# Shaping a minibinder against a HIRAN domain-containing protein

Target, a HIRAN domain-containing protein from Alphaproteobacteria: MAMEKLDGDFRVVRKIKNEIHCKKGRGYTFEIAGEASYQDALLSAVGGKKQENGFKLDKTATLRPDASNPHDANAIAVFIQNRKVGYLRRSDAPIFGAFLKEFGAESAVCNAKIVGGWNDGKGNEGHFGVKLSLSWPPRVAD

Starting binder, 66 residues: SETIEITDEELAELFERYLAEYKARHGPEAALAKAVEFDRLYEESLDAARELVREMIREIRRAAAQ

Backbone model:
């Protein structure tokens, strides 16, 4: 309802959410999927411009079930700065979903790194990617 | 004097929805600049991010009324 009425003044409150903090992996090696469809979100997250040698930019990711996907009941979407940037791979998603259920959590947060996004100025460029720092199988941070 | 209340997550969804419309009206460079600004403000001040989205909605509505 609030999203359907955009005429007047509104105020913003922070959603109270039951989220957990994931235990870090040894590095930023956990791969996600679907970044190709979210390149505009990733471009804005790095400041709006690709650069010659690309990026290694630290961010926080939120991982949560994707209620809008009727074709994959197990989908886990990945958000950076509350913009979707991809999803867990189909093989990883059920495992992470079970982890969330075990702890009764709506979502989890973890460290992330935006990588890629290079442009050599000669007509060649690379897409952005996202790497997560996750202990696997997933565990709650100490 | 009843103020509509939305969450920070709903604000981000509104931004995405109106960003698509903004891009169509003002071009991809202008939309990218708005997205960079929103991303920064969302981190720093939800009130400022709210104001940016409100301004975008007013601009879109003003253009549609013409």
């Amino acid at each position: 309802m609030a999203m359907e009425k955009l005429d007047g003044d509104f105020r913003v409150v922070r959603k109270i959410k039951n989220e957990i903090h994931c235990k870090k992996g040894r590095g930023y090696t956990f791969e996600i999927a679907g970044e190709a469809s979210y390149q505009d979100a990733l471009l804005s997250a790095v400041g709006g411009k690709k650069q010659e040698n690309g990026f290694k930019l630290d961010k926080t990711a939120t991982l949560r079930p994707d209620a809008s996907n009727p074709h994959d009941a197990n989908a886990i979407a990945v958000f950076i700065q509350n913009r979707k940037v991809g999803y867990l791979r189909r093989s990883d998603a059920p495992i992470f979903g079970a982890f969330l259920k075990e702890f009764g959590a709506e979502s989890a947060v973890c460290n992330a790194k935006i990588v890629g996004g290079w442009n050599d100025g000669k007509g060649n460029e690379g897409h952005f990617g996202v790497k997560l720092s996750l202990s696997w199988p997933p565990r709650v941070a100490d | 004097s009843e103020t509509i209340e939305i969450t920070d997550e709903e604000l981000a969804e509104l931004f995405e929805r109106y960003l698509a419309e903004y891009k169509a009206r003002h071009g991809p460079e202008a939309a990218l600049a708005k997205a960079v600004e929103f991303d920064r403000l969302y981190e720093e001040s939800l009130d400022a991010a709210r104001e940016l989205v409100r301004e975008m909605i007013r601009e879109i509505r003003r253009a549609a009324a013409q």

The binder has a short strand followed by three helices. The strand pairs with the target's backbone at Arg11 and Val13, and nonpolar side chains cover target Phe10 and Val12. The first two helices reach a second patch, comprising target Leu43 to Gly48 and Gln81 to Arg83.

All structures and binding effects here are computed, not measured. Each variant is made from and compared with the template, the best design up to that point.

## E10Y and L11H

What E10Y and L11H do is sharply reduce predicted binding. The variant has no reliable pose. Binder Glu10 has no steady contact to lose, whereas Leu11 rests on target Phe10 and Val12, so a polar histidine on that hydrophobic surface is the likelier problem. The template stays.

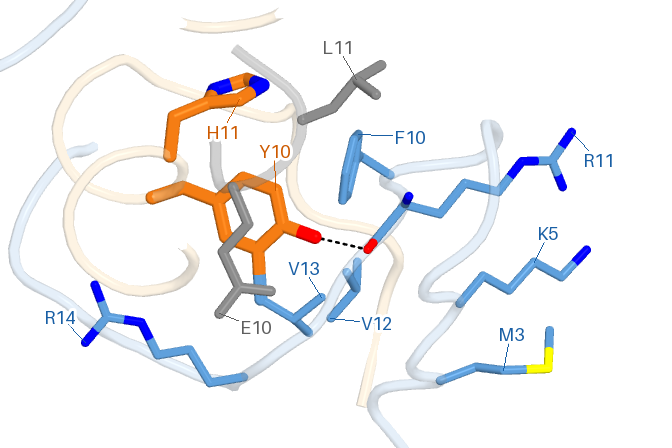
E10Y and L11H near target Phe10, Arg11 and Val12, with old side chains gray, new ones orange and target residues blue. Only one of the repeated predictions is pictured each time, with dashes for its possible hydrogen bonds; a bond that most other predictions lack is treated as absent in the text.

## E5D and R54Q

Predicted affinity after E5D and R54Q stands about level with the template's. The binder's shorter Asp5 keeps the salt bridge to target Arg11 but leaves Val13. Binder Gln54 still lies against target Phe10 and gains a hydrogen bond to the Gly8 backbone. Binder positions 50 and 54 both lose their salt bridges to target Asp9, which therefore seem dispensable. Neither mutation is kept.

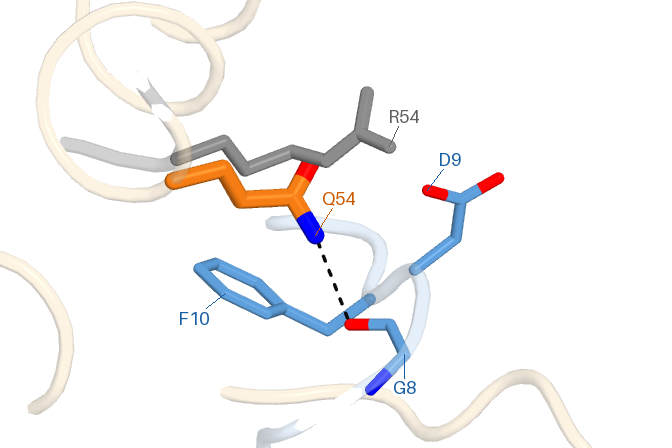
R54Q beside target Gly8, Asp9 and Phe10.

## T3P and E10R

The T3P, E10R mutant should bind far less avidly than the template. No credible complex emerges. Binder Thr3 touches target Phe10 and Arg11 just before the paired strand, where proline could constrain the backbone, although the charge reversal may also contribute. Both are discarded.

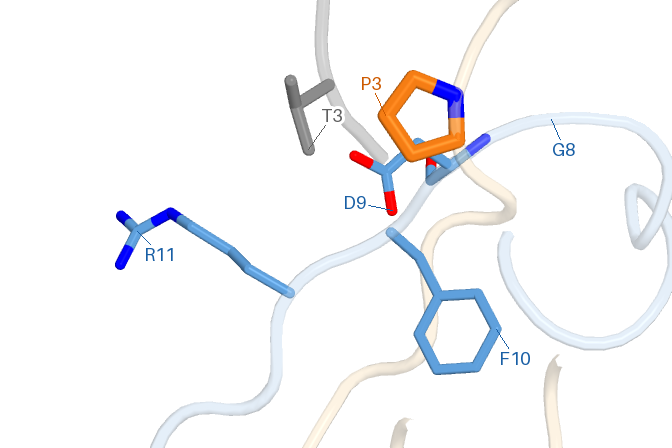
T3P, overlaid on the template's pose, near target Asp9, Phe10 and Arg11.

## R17E, Y18A and D39A

Compared with the template, the binder carrying R17E, Y18A and D39A shows a large gain in predicted affinity. Binder Glu17 settles against target Met3, which Arg17 only grazed, and Ala18 replaces a tyrosine with no steady contact. Binder Ala39 gives up the aspartate's hydrogen bonds to target Ser44 and Ala45 but packs against Gln81, and binder Phe15 now meets target Arg83.

Burying a carboxylate may have cost more than its hydrogen bonds repaid, though no mutation is tested alone. This variant becomes the template.

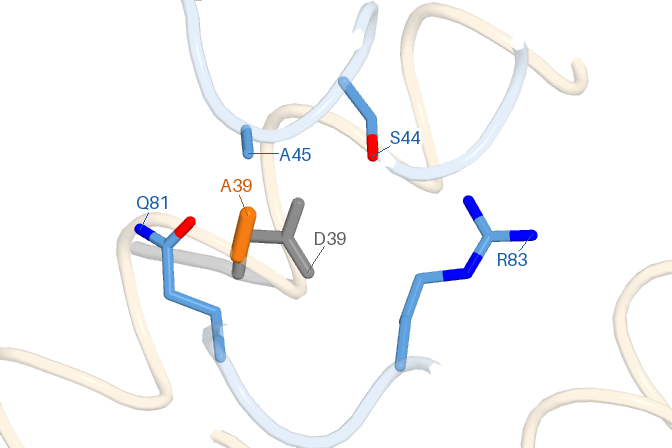
D39A among target Ser44, Ala45, Gln81 and Arg83.

## F15R and F38E

F15R with F38E is predicted to destabilize the complex. Both binder phenylalanines lie against target Arg83, whose flat, charged group suits aromatic neighbors. Binder Arg15 hydrogen-bonds to the target's Asn82 backbone but brings a like charge close to Arg83, while binder Glu38 finds no lasting partner. The phenylalanines are retained.

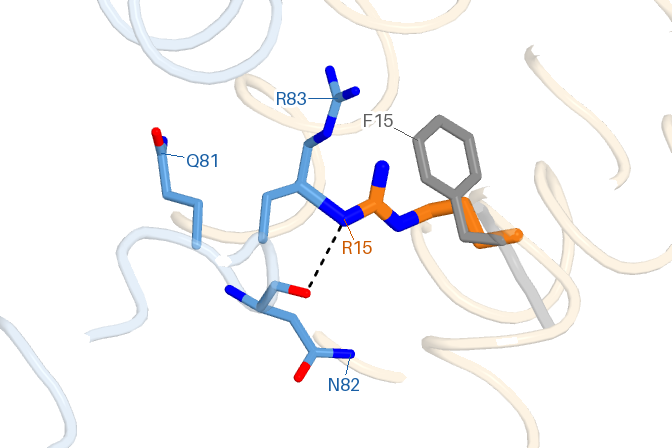
F15R beside target Gln81, Asn82 and Arg83.

## S1M, E21D and A39M

In silico, S1M, E21D and A39M should greatly lower affinity. The binder's placement becomes uncertain. Its Ser1 and Glu21 make no steady contact, so suspicion falls on methionine at position 39, which may be too long for the space beside target Gln81. None is carried forward.

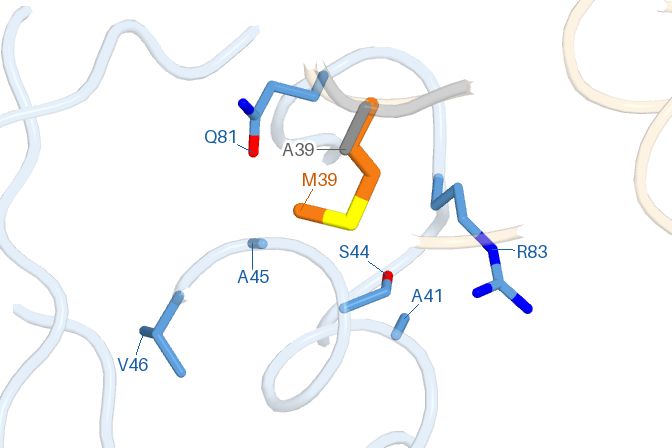
A39M, overlaid on the template's pose, near target Ser44, Ala45 and Gln81.

## E2Y and I57L

Together, E2Y and I57L sharply reduce predicted binding. No dependable pose is found. Binder Glu2 has no regular partner, and Ile57 packs against target Met3 and Leu6. Leucine is just as hydrophobic, so these contacts do not explain a loss this large. The template is unchanged.

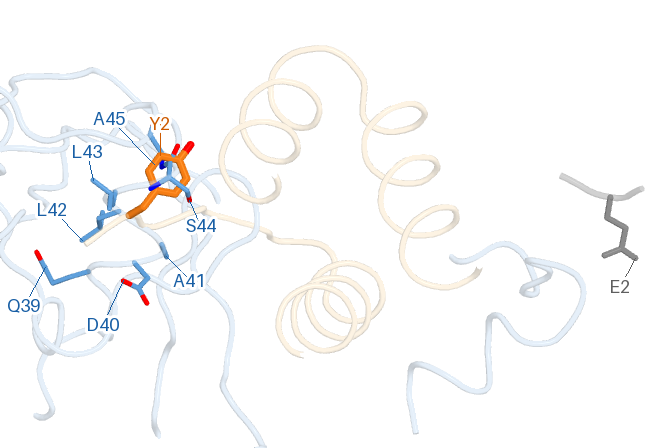
E2Y, overlaid on the template's pose, with target Asp40, Leu43 and Ser44.

## A12L and L32M

Expected affinity after A12L and L32M stands far below the template's. The complex cannot be modelled with confidence. Binder Ala12 already touches target Asn82, so leucine may crowd it. Methionine could also fit less snugly than binder Leu32 against target Leu43, Ser44 and Gly48. Both are dropped.

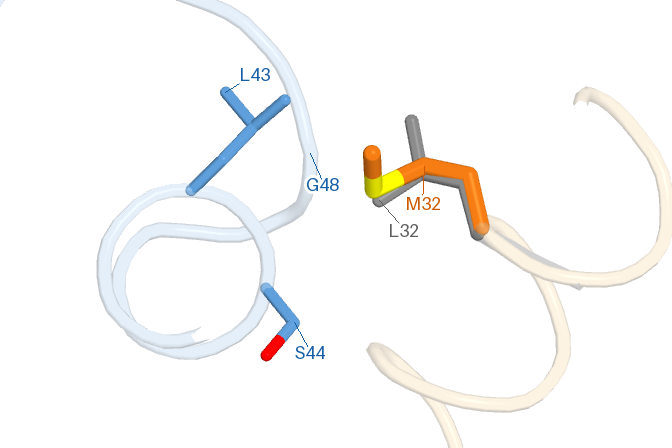
L32M, overlaid on the template's pose, beside target Leu43, Ser44 and Gly48.

## A12G and A35G

The A12G, A35G mutant should bind more avidly than the template. The new glycines hardly touch the target: binder Gly12 grazes target Asn82, and binder Gly35 grazes target Ser44 and Arg83. Elsewhere, binder Asp8 regains a backbone hydrogen bond to target Val13 and binder Glu9 pairs with target Lys17, while binder Ala39 eases away from target Gln81.

Glycine usually costs helix stability, but removing two methyl groups may let the binder seat better. This variant is the new template.

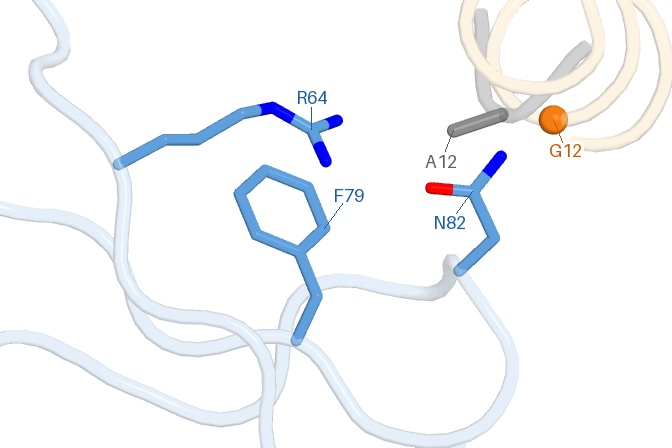
A12G near target Arg64, Phe79 and Asn82.

## D8E and A39D

Relative to the template, the binder carrying D8E and A39D shows a loss of predicted affinity. Binder Glu8 keeps the salt bridge to target Arg14 but loses hydrogen bonds to Val13, Lys15 and Asn82. Binder Asp39 restores packing and hydrogen bonds around target Ala45 and Gln81, a reminder that extra contacts need not make a better design. Neither is adopted.

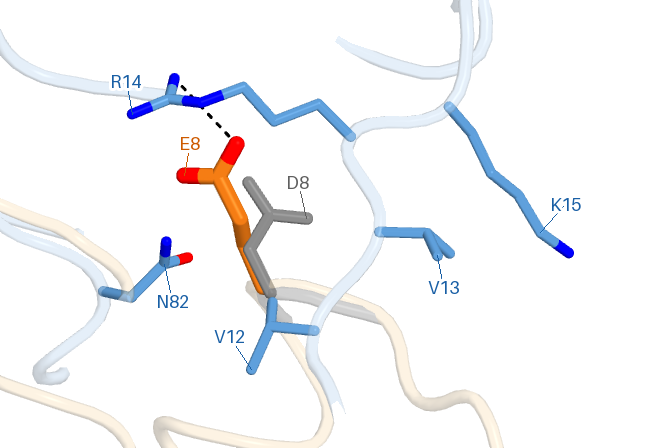
D8E beside target Val13, Arg14, Lys15 and Asn82.

## I4L and V36A

I4L with V36A is predicted to destabilize the complex. Binder Leu4 keeps its backbone pairing with target Arg11 but loses that with Asp9, along with the packing against Leu6. Binder Ala36 still touches target Ser44 but no longer reaches Gly47. Both beta-branched originals may fit better, and both stay.

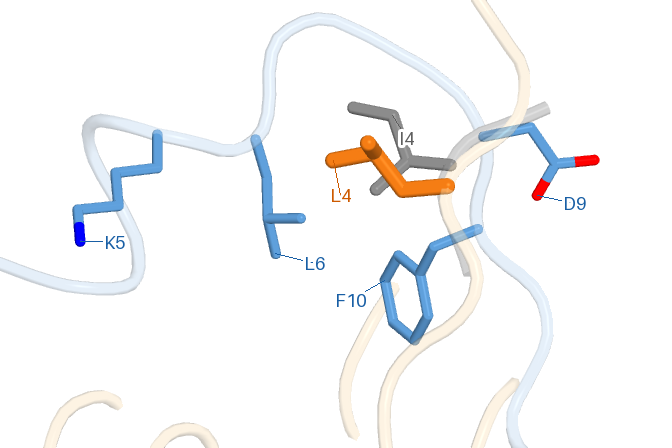
I4L near target Lys5, Leu6, Asp9 and Phe10.

## E9Q and F38Y

In silico, E9Q and F38Y should raise affinity. Binder Gln9 trades salt bridges with target Lys17 and Arg64 for a hydrogen bond to Arg64. Binder Tyr38 keeps a ring against target Arg83 and adds a hydrogen bond to the Gln81 backbone, and binder Glu43 gains a salt bridge to target Lys59.

Adding a hydroxyl without sacrificing aromatic packing is a plausible source of the gain, although the mutations are not separated. Both enter the template.

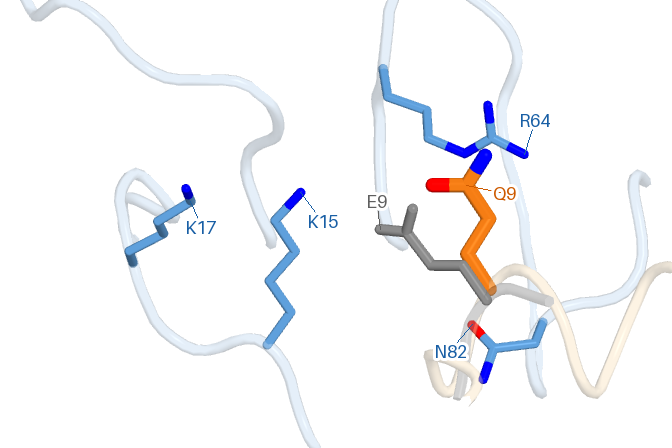
E9Q near target Lys15, Lys17, Arg64 and Asn82.

## L11A, E16M and A39V

What L11A, E16M and A39V do is greatly reduce predicted binding. The pose is no longer trustworthy, and each mutation offers a possible cause. Binder Ala11 would cover less of target Phe10 and Val12, binder Met16 cannot form a salt bridge with target Arg83, and binder Val39 adds bulk near target Ala45. All are set aside.

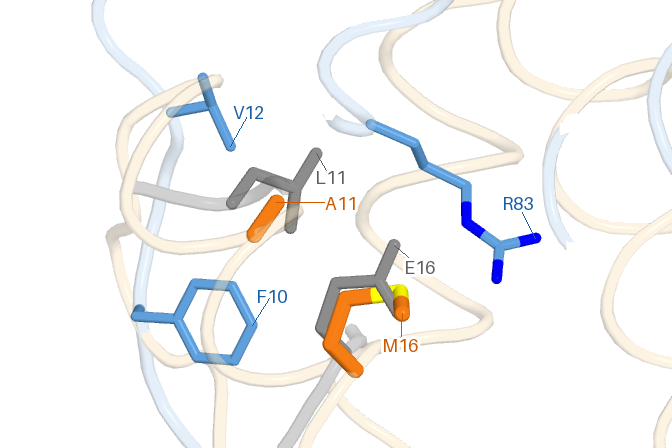
L11A and E16M, overlaid on the template's pose, with target Phe10, Val12 and Arg83.

## D8E and Y42R

Predicted affinity after D8E and Y42R stands roughly level with the template's. Binder Glu8 loses the backbone hydrogen bond to target Asn82 and only brushes the surface. Binder Arg42 preserves the tyrosine's packing on target Gln81 and hydrogen bond to Asn82, so a ring seems optional here. The template is kept.

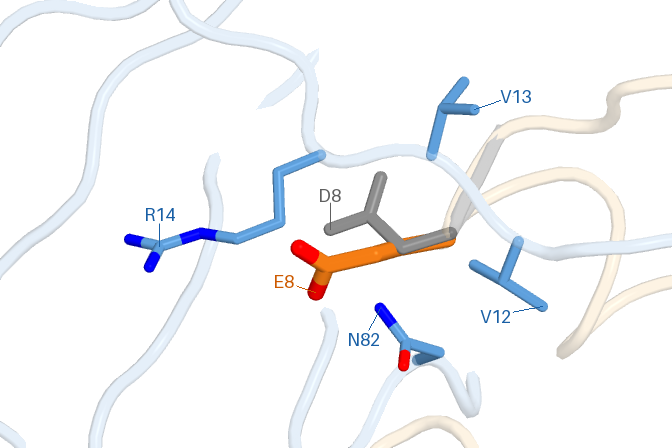
D8E near target Val12, Val13, Arg14 and Asn82.

## D8E and L14R

The D8E, L14R mutant should bind about as well as the template. Binder Glu8 gains a salt bridge to target Lys17, while binder Arg14 abandons the leucine's packing on target Met3 and Leu6. The pose also shifts, so the tie may hide offsetting effects. Neither mutation is kept. Two ties involving D8E suggest that A39D was the costlier half of their earlier pairing.

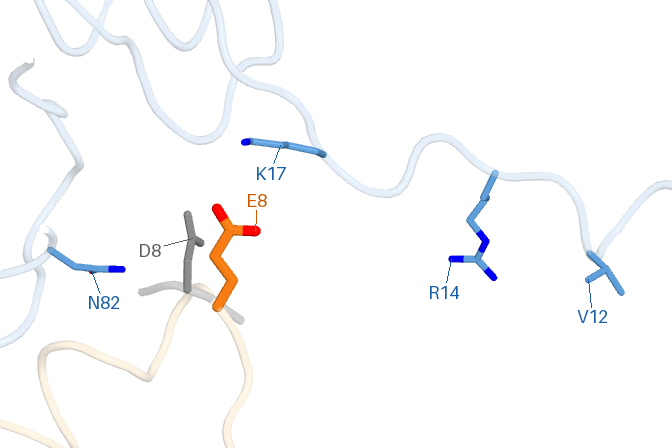
D8E near target Val12, Arg14, Lys17 and Asn82.

## A39D and R54A

Against the template, the binder carrying A39D and R54A shows a large loss of predicted affinity. Binder Asp39 packs on target Ala45 without its former hydrogen bonds, and binder Ala54 touches target Phe10 but cannot pair with Asp9. Binder Glu2 now bonds to the target's backbone at Asp9 and Arg11, suggesting that the strand has slipped. The Asp9 salt bridge seemed expendable with R54Q, so its loss alone is an unlikely explanation. The template stands.

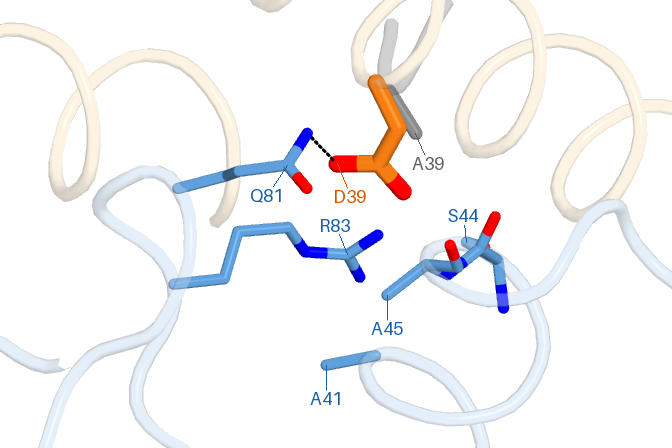
A39D among target Ser44, Ala45, Gln81 and Arg83.

## F15A and V36S

F15A with V36S is predicted to destabilize the complex. Binder Ala15 falls short of target Arg83, and the small, polar binder Ser36 only skims target Ser44, Gly47 and Gly48. Both mutations remove nonpolar packing, which probably accounts for the loss, and both are rejected.

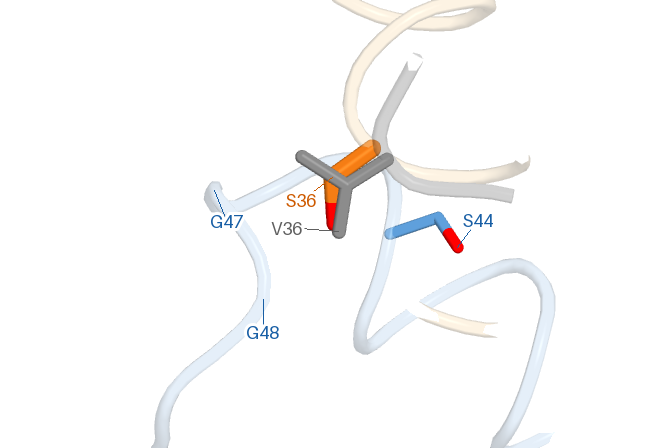
V36S beside target Ser44, Gly47 and Gly48.

## Q9K and E16R

In silico, Q9K and E16R should lower affinity sharply. No convincing pose remains. Binder Gln9 hydrogen-bonds to target Arg64, and binder Glu16 pairs with target Arg83. Each mutation would put a positive charge opposite an arginine, making repulsion a likely cause. Neither is carried forward.

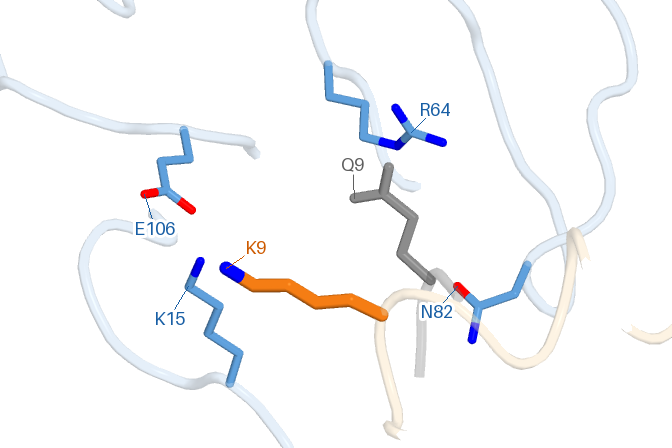
Q9K, overlaid on the template's pose, near target Lys15, Arg64 and Asn82.

## E16G and L46F

Together, E16G and L46F reduce predicted binding. Binder Gly16 loses both the packing and the salt bridge with target Arg83, and may loosen its helix. Binder Phe46 keeps contact with target Val12 and extends to Arg14, but any benefit seems insufficient to compensate. The template stays.

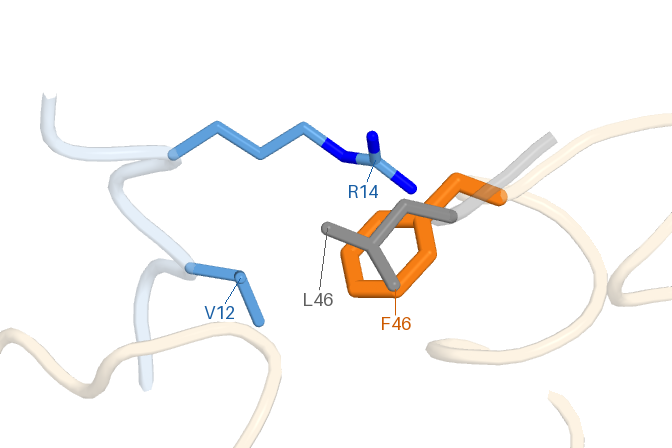
L46F beside target Val12 and Arg14.

## The resulting design

The best design is the template established by E9Q and F38Y, which also carries A12G, R17E, Y18A, A35G and D39A. It is predicted to bind far better than the starting binder, with a confidently modelled interface.

Its sequence: SETIEITDQELGELFEEALAEYKARHGPEAALAKGVEYARLYEESLDAARELVREMIREIRRAAAQ

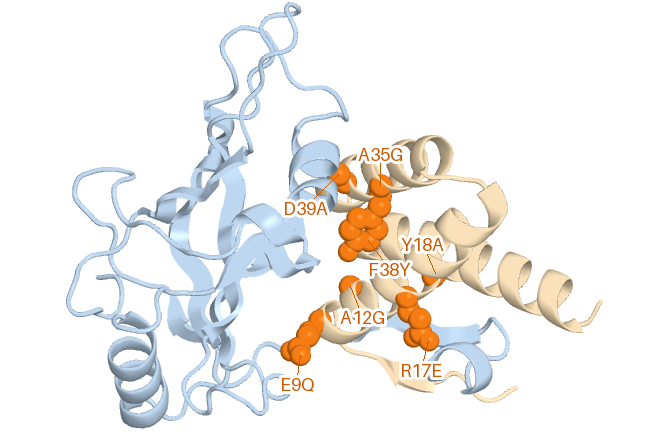
The whole final complex, with the target pale blue, the binder pale orange and side chains that differ from the start as orange spheres.

## What this target wants

Every variant combines mutations, so preferences at single positions are inferences. The predictions favor a binder strand, through Ile4 and Ile6, paired with the target's backbone at Arg11 and Val13. Beside it, binder Ile6, Leu11 and Leu46 provide hydrophobic cover for the target's Phe10 and Val12 patch, with support from binder Arg50 and Arg54. Binder Ile57 and Ile60 lie against target Met3.

Around target Arg83, the predictions favor aromatic rings at binder positions 15 and 38 and glutamate at 16, with tyrosine at 38 also bonding to the target's Gln81 backbone. Neutral, polar glutamine suits binder position 9, opposite target Arg64. Binder Leu32 and Val36 supply nonpolar packing along the target's Leu43 to Gly48 stretch, while small residues fare best nearby: glycine at binder positions 12 and 35, and alanine at 39. Binder positions 8 and 42 appear more tolerant.

The predictions argue against positive charge facing target Arg64 or Arg83, bulk at binder positions 12 and 39, aspartate at 39, and proline just before the strand. They also disfavor replacing the binder's packing residues at 11, 15 and 36 with smaller or polar ones.